Interviewer: The target is a DDE Tnp4 domain-containing protein from Aphidinae: MATNHKAQTVVQKFNSLRGEHSFPGVFGAIDGCHISILAPWEKRTKMPKLNRTMFYNRKQVPTVLLQGIVDSDLKFIDCFAGWPGSSHDARVFRRSIIGEKLLSQPCVILPPGCHILGDGAYPLTSTLMVPFKDNGHLSDSQLKFNKCLSSSRVVIEQAFRKLIGRFRKLKHMDIYHKENCSKVITAACCLHNLCIDNSDDFNSTEIYTSEMEDGNHHEDDSLSGNVKRQELCQQLSLIL

The starting design is a 68-residue minibinder: DAAREKFFTEYHIYRVKKGRKDVQDFLAQLKGEPQTESNREMMKYNRYLIRESNIALRMLYAELAKFN

This is the structural model for those sequences.
């Protein structure tokens, strides 16, 4: 995907986003997108009733989950679809090829010191930065950290909007073909990057709003991730 | 660096090839099912994705050749 020069360019583009609210060392942003699927007739599917409920998300909408990681050019560094809508983002991340590489051999994915940005549903590690949990008692520096992180993560929402706008049929697949729906979503994500590279400017009027999850407290946060987040928080407090 | 770029190129080739195979298999499955308007529309969409996958693979293999 990126040469060392291209990797520095990606980091520089994230550093320049929003000017005042730039976030240092960012290589990409991660999020989960719920792709709506049509509820099946029970007689059309051989699945047990319990297996069908796996696809219903917290809002009781049947979905499949797409994990996307995008760069500052809205291109998917990775896409991982196939999980039921009830799936937890942290578990999906750990099972993805990119997640496994970030945990074991991050230098293959990221330049040294770089990280991706996630919301509170993801584990805090030295390569994955997440906001401080908002308990009403965050310091000014922590609030600024969270604001800068949120501003930099806009790219993943924009990428999902373009994906859904260009590949509109993704929203109308039914659960009768659930495995194939997830495969079609994955194929469309892989092709999305080609559309961006060819400067095929598709202006979507689709509105996609990510359902931001206030994450539960982390059970899998790493000590090195906490140290790095505090250092970044301190760095950001000095910029303004 | 070059190792990161090669990894992503090979990874994307793998993903596009797998996606093309999966879409081809789905197309074959749909041909064996009752031909409703929904099935016909899905078959058209799968054919579109196969065409786009072939184009993407040509571009990705050209990029991979840079590492030889």
């Amino acid at each position: 995907m990126a040469t060392n020069h291209k990797a520095q360019t990606v980091v520089q583009k994230f550093n320049s986003l929003r000017g005042e609210h730039s976030f240092p060392g960012v290589f990409g942003a991660i999020d989960g997108c719920h792709i709506s699927i049509l509820a099946p007739w029970e007689k059309r599917t051989k699945m047990p009733k319990l297996n069908r409920t796996m696809f219903y998300n917290r809002k009781q909408v049947p979905t499949v989950l797409l994990q996307g990681i995008v760069d500052s050019d809205l291109k998917f560094i990775d896409c991982f679809a196939g999980w039921p809508g009830s799936s937890h983002d942290a578990r999906v991340f750990r099972r993805s090829i990119i997640g496994e590489k970030l945990l074991s051999q991050p230098c293959v994915i990221l330049p040294p010191g770089c990280h991706i940005l996630g919301d509170g549903a993801y584990p805090l590690t030295s390569t994955l930065m997440v906001p401080f949990k908002d308990n009403g008692h965050l310091s000014d520096s922590q609030l600024k950290f969270n604001k800068c992180l949120s501003s930099s993560r806009v790219v993943i929402e924009q990428a999902f909007r373009k994906l859904i706008g260009r590949f509109r049929k993704l929203k109308h697949m039914d659960i009768y073909h659930k495995e194939n729906c997830s495969k079609v979503i994955t194929a469309a994500c892989c092709l999305h990057n080609l559309c961006i590279d060819n400067s095929d400017d598709f202006n979507s009027t689709e509105i996609y709003t990510s359902e931001m999850e206030d994450g539960n407290h982390h059970e899998d946060d790493s000590l090195s991730g906490n140290v790095k987040r505090q250092e970044l928080c301190q760095q950001l407090s000095l910029i303004l | 660096d070059a190792a990161r770029e090669k990894f992503f190129t090979e990874y994307h080739i793998y993903r596009v090839k797998k996606g093309r195979k999966d879409v081809q298999d789905f197309l074959a499955q749909l041909k064996g099912e009752p031909q409703t308007e929904s099935n016909r529309e899905m078959m058209k969409y799968n054919r579109y994705l196969i065409r786009e996958s072939n184009i993407a693979l040509r571009m990705l293999y050209a990029e991979l050749a840079k590492f030889n």

Where do they meet?

Designer: Two binder helices lie against a largely helical target patch, where hydrophobic F167, V184 and L191 sit alongside polar K169, H177 and N180. Every structure and binding effect here is inferred by computation, not observed. Each candidate is compared with the baseline, the best design so far.

Interviewer: Do Y11V, S53D and A56F bring about stronger binding than the starting design's?

Designer: No, predicted binding weakens. Y11V removes the first helix's hydrogen bond to target D78. On the second helix, S53D adds charge near target L191, and A56F adds bulk near L191 and L194. No reliable pose emerges, so any could be responsible.

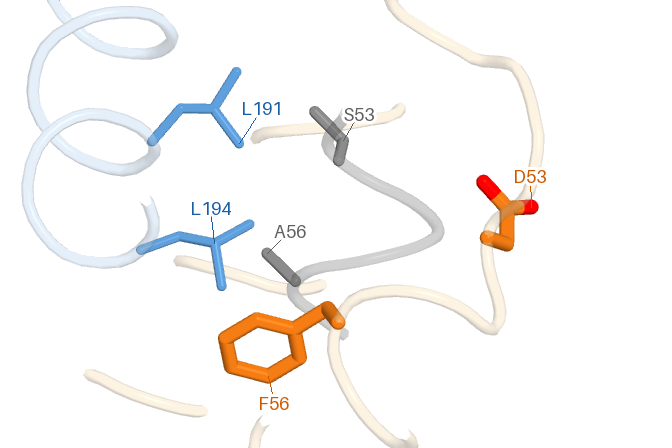
A56F and S53D overlaid on the earlier pose near target L191 and L194, with old side chains gray, new ones orange and target residues blue. In every panel, a dashed line is a polar contact in that particular model; some don't hold up in repeat predictions, and the text doesn't count them.

Interviewer: What's the verdict on V16L, E41D and L49E?

Designer: Unfavourable, with weaker predicted binding and an uncertain placement. V16L enlarges a side chain near target C190, and E41D shortens the acid that pairs with target K169. L49E puts charge where leucine meets target F167, plausibly a costly place to bury it.

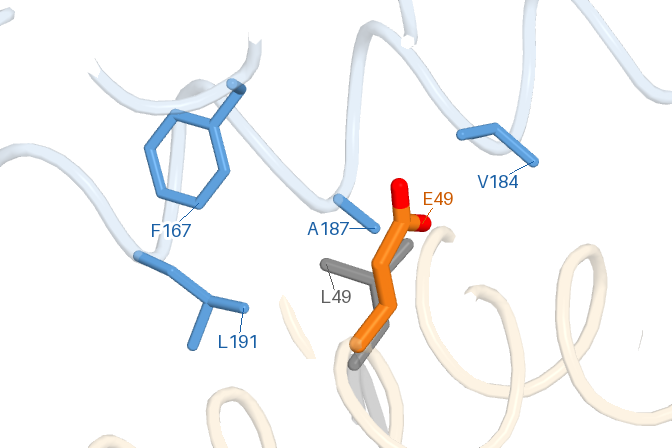
L49E overlaid on the earlier pose, with target F167, V184, A187 and L191.

Interviewer: Would the binder bind better or worse after E5Y, R15L and Y48M?

Designer: Worse, the prediction suggests, with no dependable pose. Binder E5 has no steady partner, but R15 forms a salt bridge with target D78 and hydrogen-bonds to the C79 backbone, which leucine's side chain cannot do. Y48M also removes a ring resting against target F167.

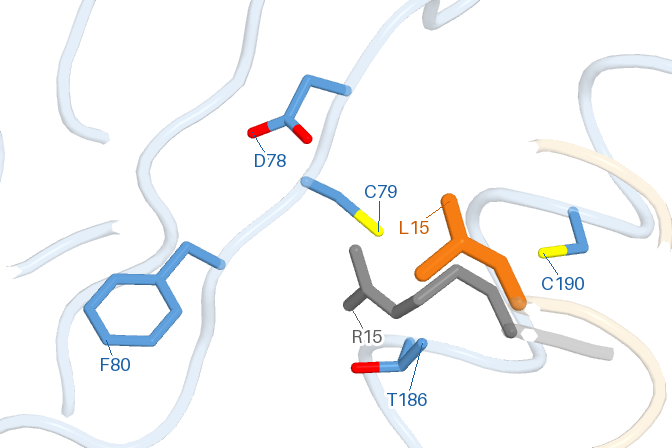
R15L beside target D78, C79 and C190.

Interviewer: Does the H12Q, S38N and Y45F candidate bind the target more tightly than the baseline?

Designer: Yes, it is predicted to bind far more tightly, and becomes the baseline. The pose shifts. On the second helix, Y45 contacts target K169 and V184, while F45 also reaches F167 and L170, so dropping the hydroxyl may suit this greasy pocket. Binder N38 hydrogen-bonds to target D174, where serine has no steady contact. Position 12 trades light contacts with target F76 and N193 for L194 and D197. No single substitution can take the credit.

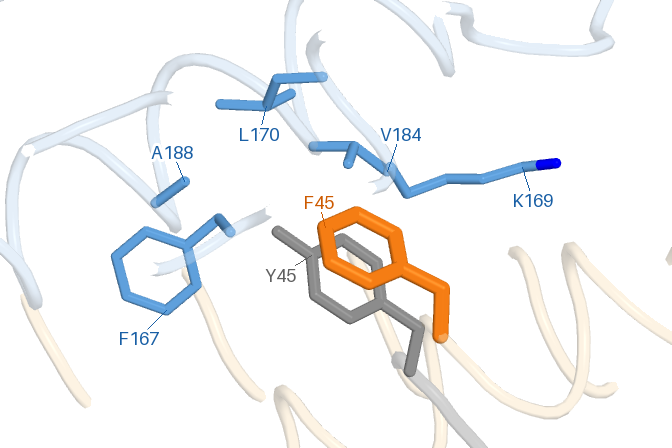
Y45F among target F167, K169, L170 and V184.

Interviewer: Do N46L and L49F weaken binding?

Designer: Yes, in the prediction they do. Position 46 only grazes target V184 either way. Binder F49 keeps leucine's contact with target F167 and adds A187, A188 and L191. The contacts don't explain the loss; touching more residues need not mean fitting better.

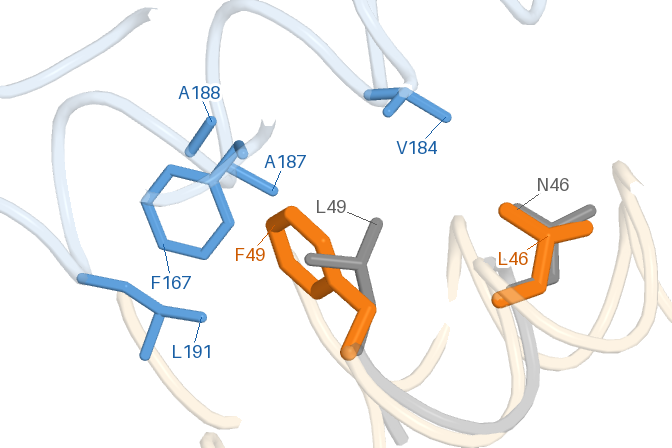
L49F and N46L near target F167, V184, A187 and L191.

Interviewer: Do Q29W and F45W bring about stronger binding?

Designer: No, predicted binding weakens sharply, and the binder has no convincing placement. Q29W replaces the first-helix amide that hydrogen-bonds to target N180. F45W puts a larger ring among target F167, K169, L170 and V184, perhaps more than that pocket can hold.

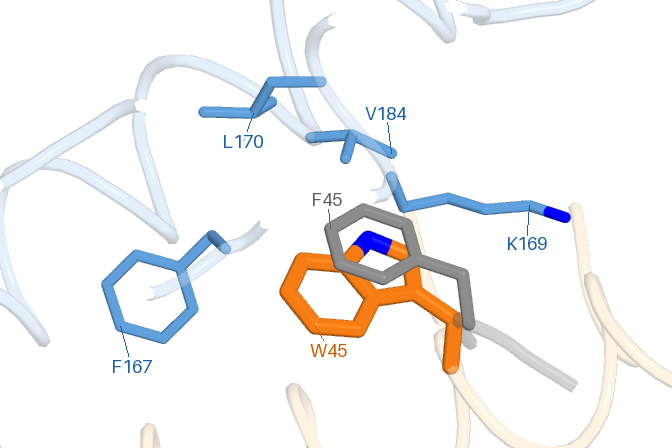
F45W among target F167, K169, L170 and V184.

Interviewer: What's the verdict on N38S and F45Y?

Designer: Very unfavourable, with much weaker predicted binding. The pose shifts, position 38 loses target D174, position 45 loses F167 and L170, and binder M42 leaves K169. Both starting residues are back while Q12 stays, so the earlier gain apparently needs N38, F45 or both.

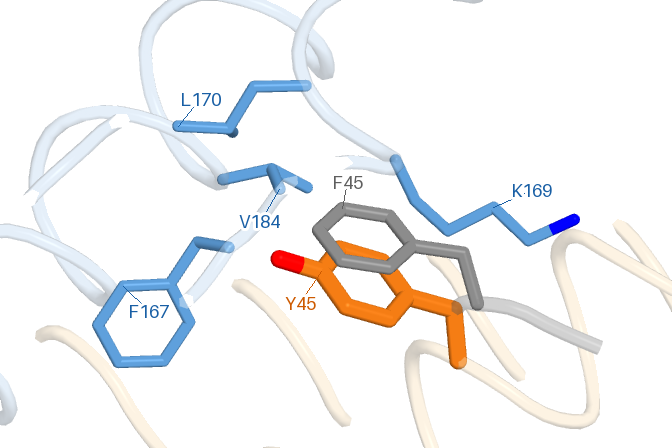
F45Y with target F167, K169, L170 and V184.

Interviewer: Would the binder bind better or worse after D22I, F26L and L49I?

Designer: Much worse, by prediction, with the pose unresolved. D22I removes an acid beside target K183. F26L shrinks the first-helix ring spanning target H177, N180 and V184, and L49I changes the branching against F167. Staying hydrophobic may not preserve the fit.

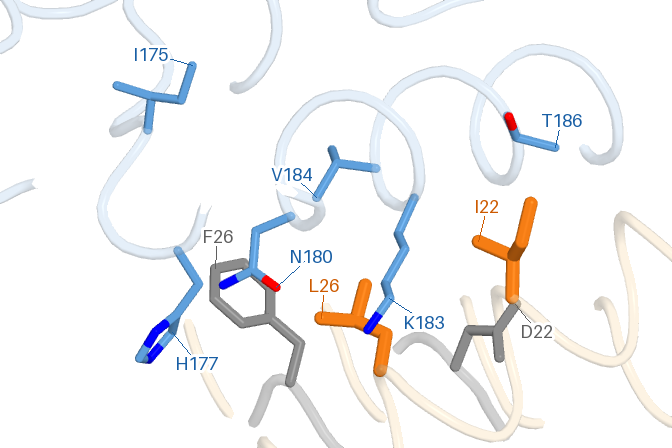
F26L and D22I near target H177, N180, K183 and V184.

Interviewer: Does the E41L and S53G candidate bind more tightly than the baseline?

Designer: No, computed binding is far weaker, and the placement is uncertain. Leucine cannot keep binder E41's salt bridge to target K169. S53 only brushes target L191, but glycine there could loosen the second helix.

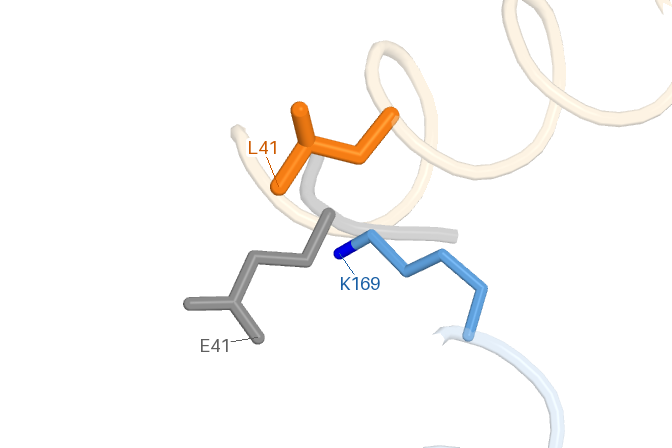
E41L beside target K169.

Interviewer: Do F26L, L49R and A56D weaken binding?

Designer: Yes, greatly, according to the prediction, which finds no trustworthy pose. Besides losing the ring at 26, the binder presents arginine to target F167 and aspartate to L191 and L194. Those nonpolar side chains offer little to compensate a buried charge.

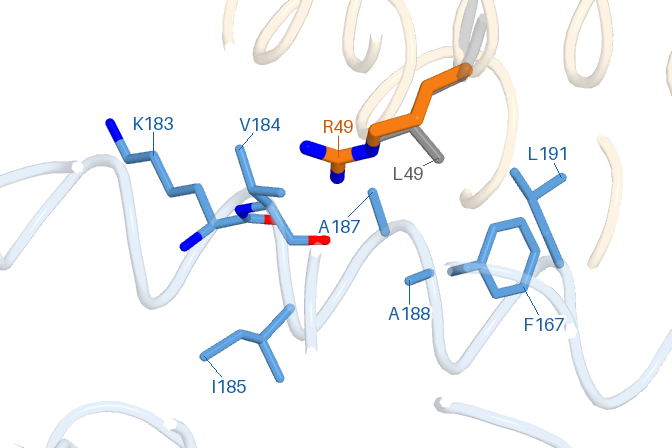
L49R overlaid on the earlier pose, with target F167, V184, A187 and L191.

Interviewer: Do V16L, F26L and M42I bring about stronger binding?

Designer: No, predicted binding drops steeply, with no settled pose. V16L adds bulk near target L191 and L194, while M42I replaces a flexible chain against target K169 and M173 with a branched one. Every candidate containing F26L fares badly, suggesting the ring matters, though it never changes alone.

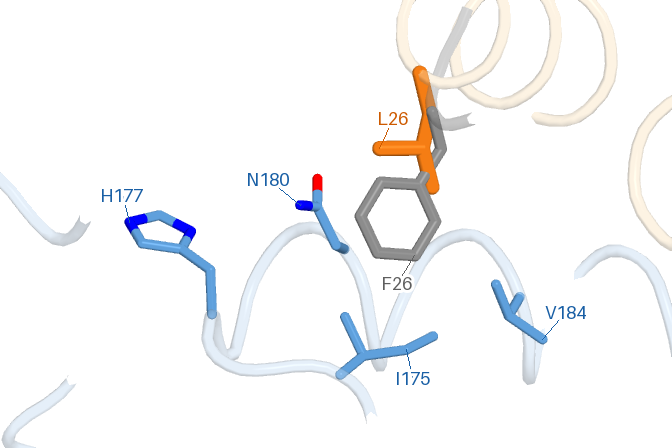
F26L beside target H177, N180 and V184.

Interviewer: What's the verdict on E52D and S53E?

Designer: Strongly unfavourable for predicted binding. Both second-helix positions lightly touch target L191. Aspartate is less suited to helices than glutamate, and S53E adds another charge by that leucine. Without a reliable pose, these remain possible explanations.

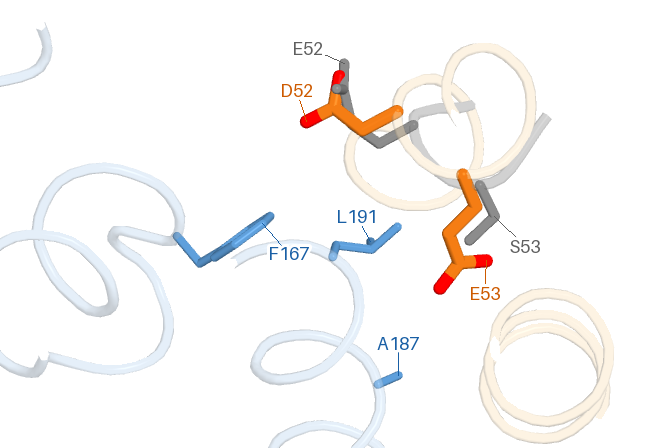
S53E and E52D overlaid on the earlier pose, near target F167, A187 and L191.

Interviewer: Would the binder bind better or worse after D22Y and M42Q?

Designer: Far worse, the model suggests, and it cannot place the binder with confidence. D22Y swaps the acid beside target K183 for a bulky ring. M42Q makes the side chain against target K169 and M173 polar, possibly sacrificing hydrophobic packing.

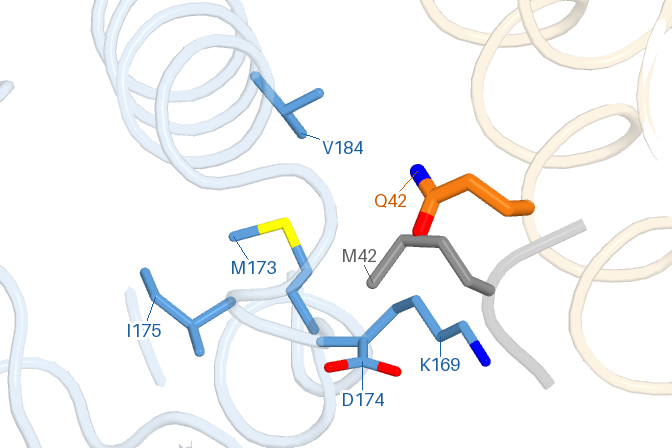
M42Q near target K169 and M173.

Interviewer: Does the R15Q and E52Q candidate bind more tightly than the baseline?

Designer: Yes, tighter binding is predicted, and both substitutions carry forward. In the baseline pose, binder R15 no longer pairs with target D78 and simply rests on C190, as Q15 does. Position 52 still grazes target L191, while binder M42 trades K169 for H172. The contacts explain little, though neutral side chains may be easier to accommodate beside nonpolar surface.

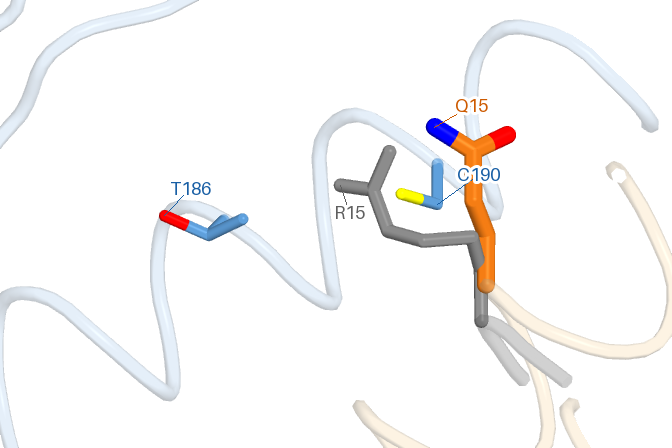
R15Q near target T186 and C190.

Interviewer: Do F8Y and Q52M weaken binding?

Designer: No, they strengthen predicted binding, giving a new baseline. Position 8 skims target K6 with either ring. Where Q52 just reaches target L191, M52 settles against both L191 and F167, a plausible benefit of a flexible hydrophobic chain. The pose also shifts: binder Q29 gains a hydrogen bond to target H177, while E33 loses its packing there and M42 leaves H172.

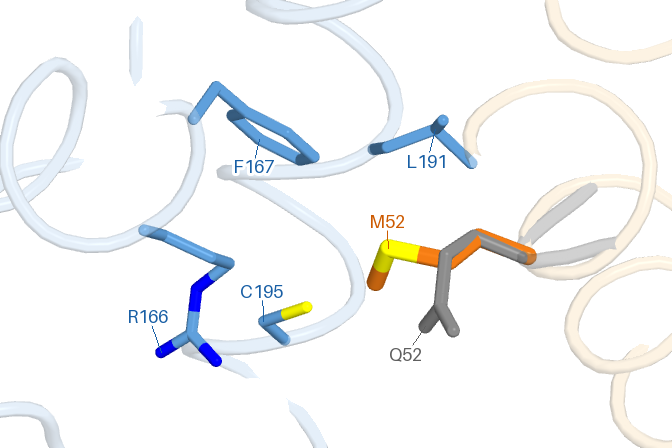
Q52M near target F167 and L191.

Interviewer: Do N38Q and F45Y bring about stronger binding?

Designer: No, predicted binding is much weaker, with no credible pose. N38Q lengthens the side chain now against target L38, and F45Y returns a hydroxyl to the pocket by target F167 and L170. Tyrosine again accompanies a large loss, but again position 38 changes too.

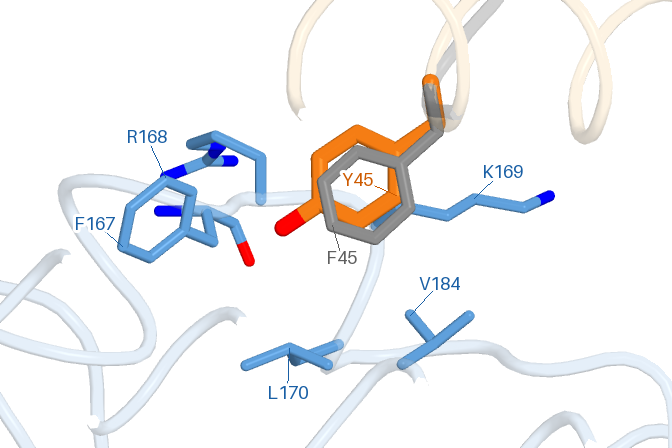
F45Y overlaid on the earlier pose, with target F167, K169, L170 and V184.

Interviewer: What's the verdict on Q15N and A56V?

Designer: Neutral. Predicted binding is about the same, so the baseline stays. The shorter N15 draws back from target C190, while V56 sits more fully against L194 than alanine does. Elsewhere, binder Q12 gains packing on L194 and E33 on H177, but Q29 loses its H177 bond and M52 its L191 packing. These changes may cancel out.

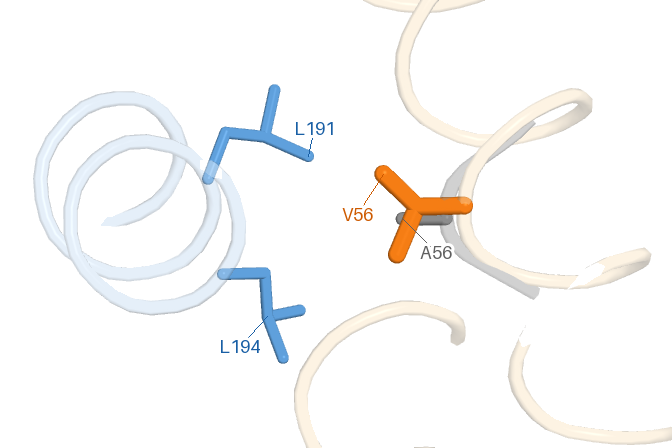
A56V beside target L191 and L194.

Interviewer: Would the binder bind better or worse after G19I and Q29L?

Designer: Better, the prediction indicates, and both are kept. On the first helix, G19 hardly reaches target A187, whereas I19 covers A187, C190 and L191, apparently filling a hydrophobic gap. L29 gives up glutamine's hydrogen bonds to target H177 and N180 but lies against H177. As the pose shifts, binder L49 gains L191 and E33 regains packing on H177, while Q15 leaves C190 and M42 leaves M173.

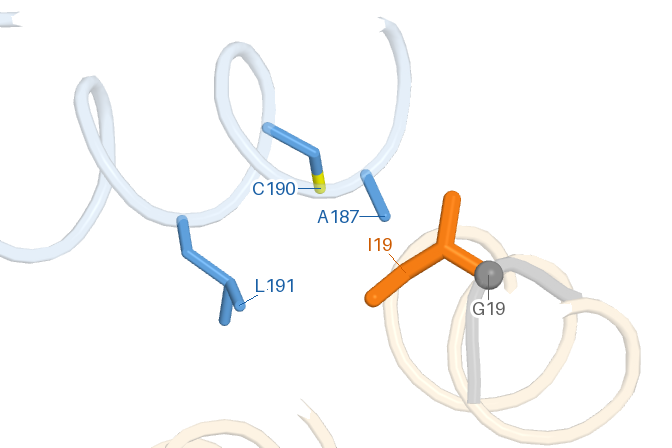
G19I with target A187, C190 and L191.

Interviewer: Which design is best overall?

Designer: That one, carrying F8Y, H12Q, R15Q, G19I, Q29L, S38N, Y45F and E52M. Its modelled interface is confident, and its predicted binding is far better than the starting design's.

Its sequence is: DAAREKFYTEYQIYQVKKIRKDVQDFLALLKGEPQTENNREMMKFNRYLIRMSNIALRMLYAELAKFN

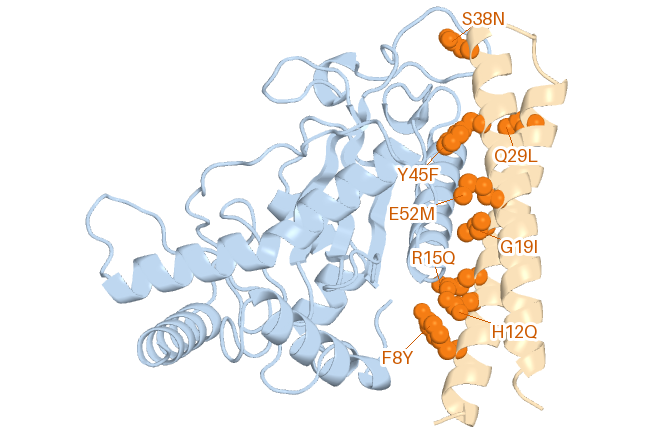
The final complex, with the target pale blue, the binder pale orange and side chains differing from the start as orange spheres.

Interviewer: What does this target want from a binder?

Designer: The predictions favor a closely fitted hydrophobic core. Binder F45 occupies the pocket of target F167, K169, L170 and V184. Binder Y48, L49 and M52 cover F167, with the latter two also reaching L191. From the first helix, I19 fills the space by target A187, C190 and L191, and F26 spans H177, N180 and V184.

Around that core, they favor binder E41's acid paired with target K169, flexible M42 against that same lysine, and D22 beside K183. Binder N38 lies against target L38 and D174, while Q12 and E33 hydrogen-bond to D197 and H177.

They disfavor candidates with charge at binder positions 49, 53 or 56, tyrosine or tryptophan at 45, leucine at 26, or no glutamate at 41. Because the substitutions come in groups, these are patterns, and none establishes the effect of a single residue.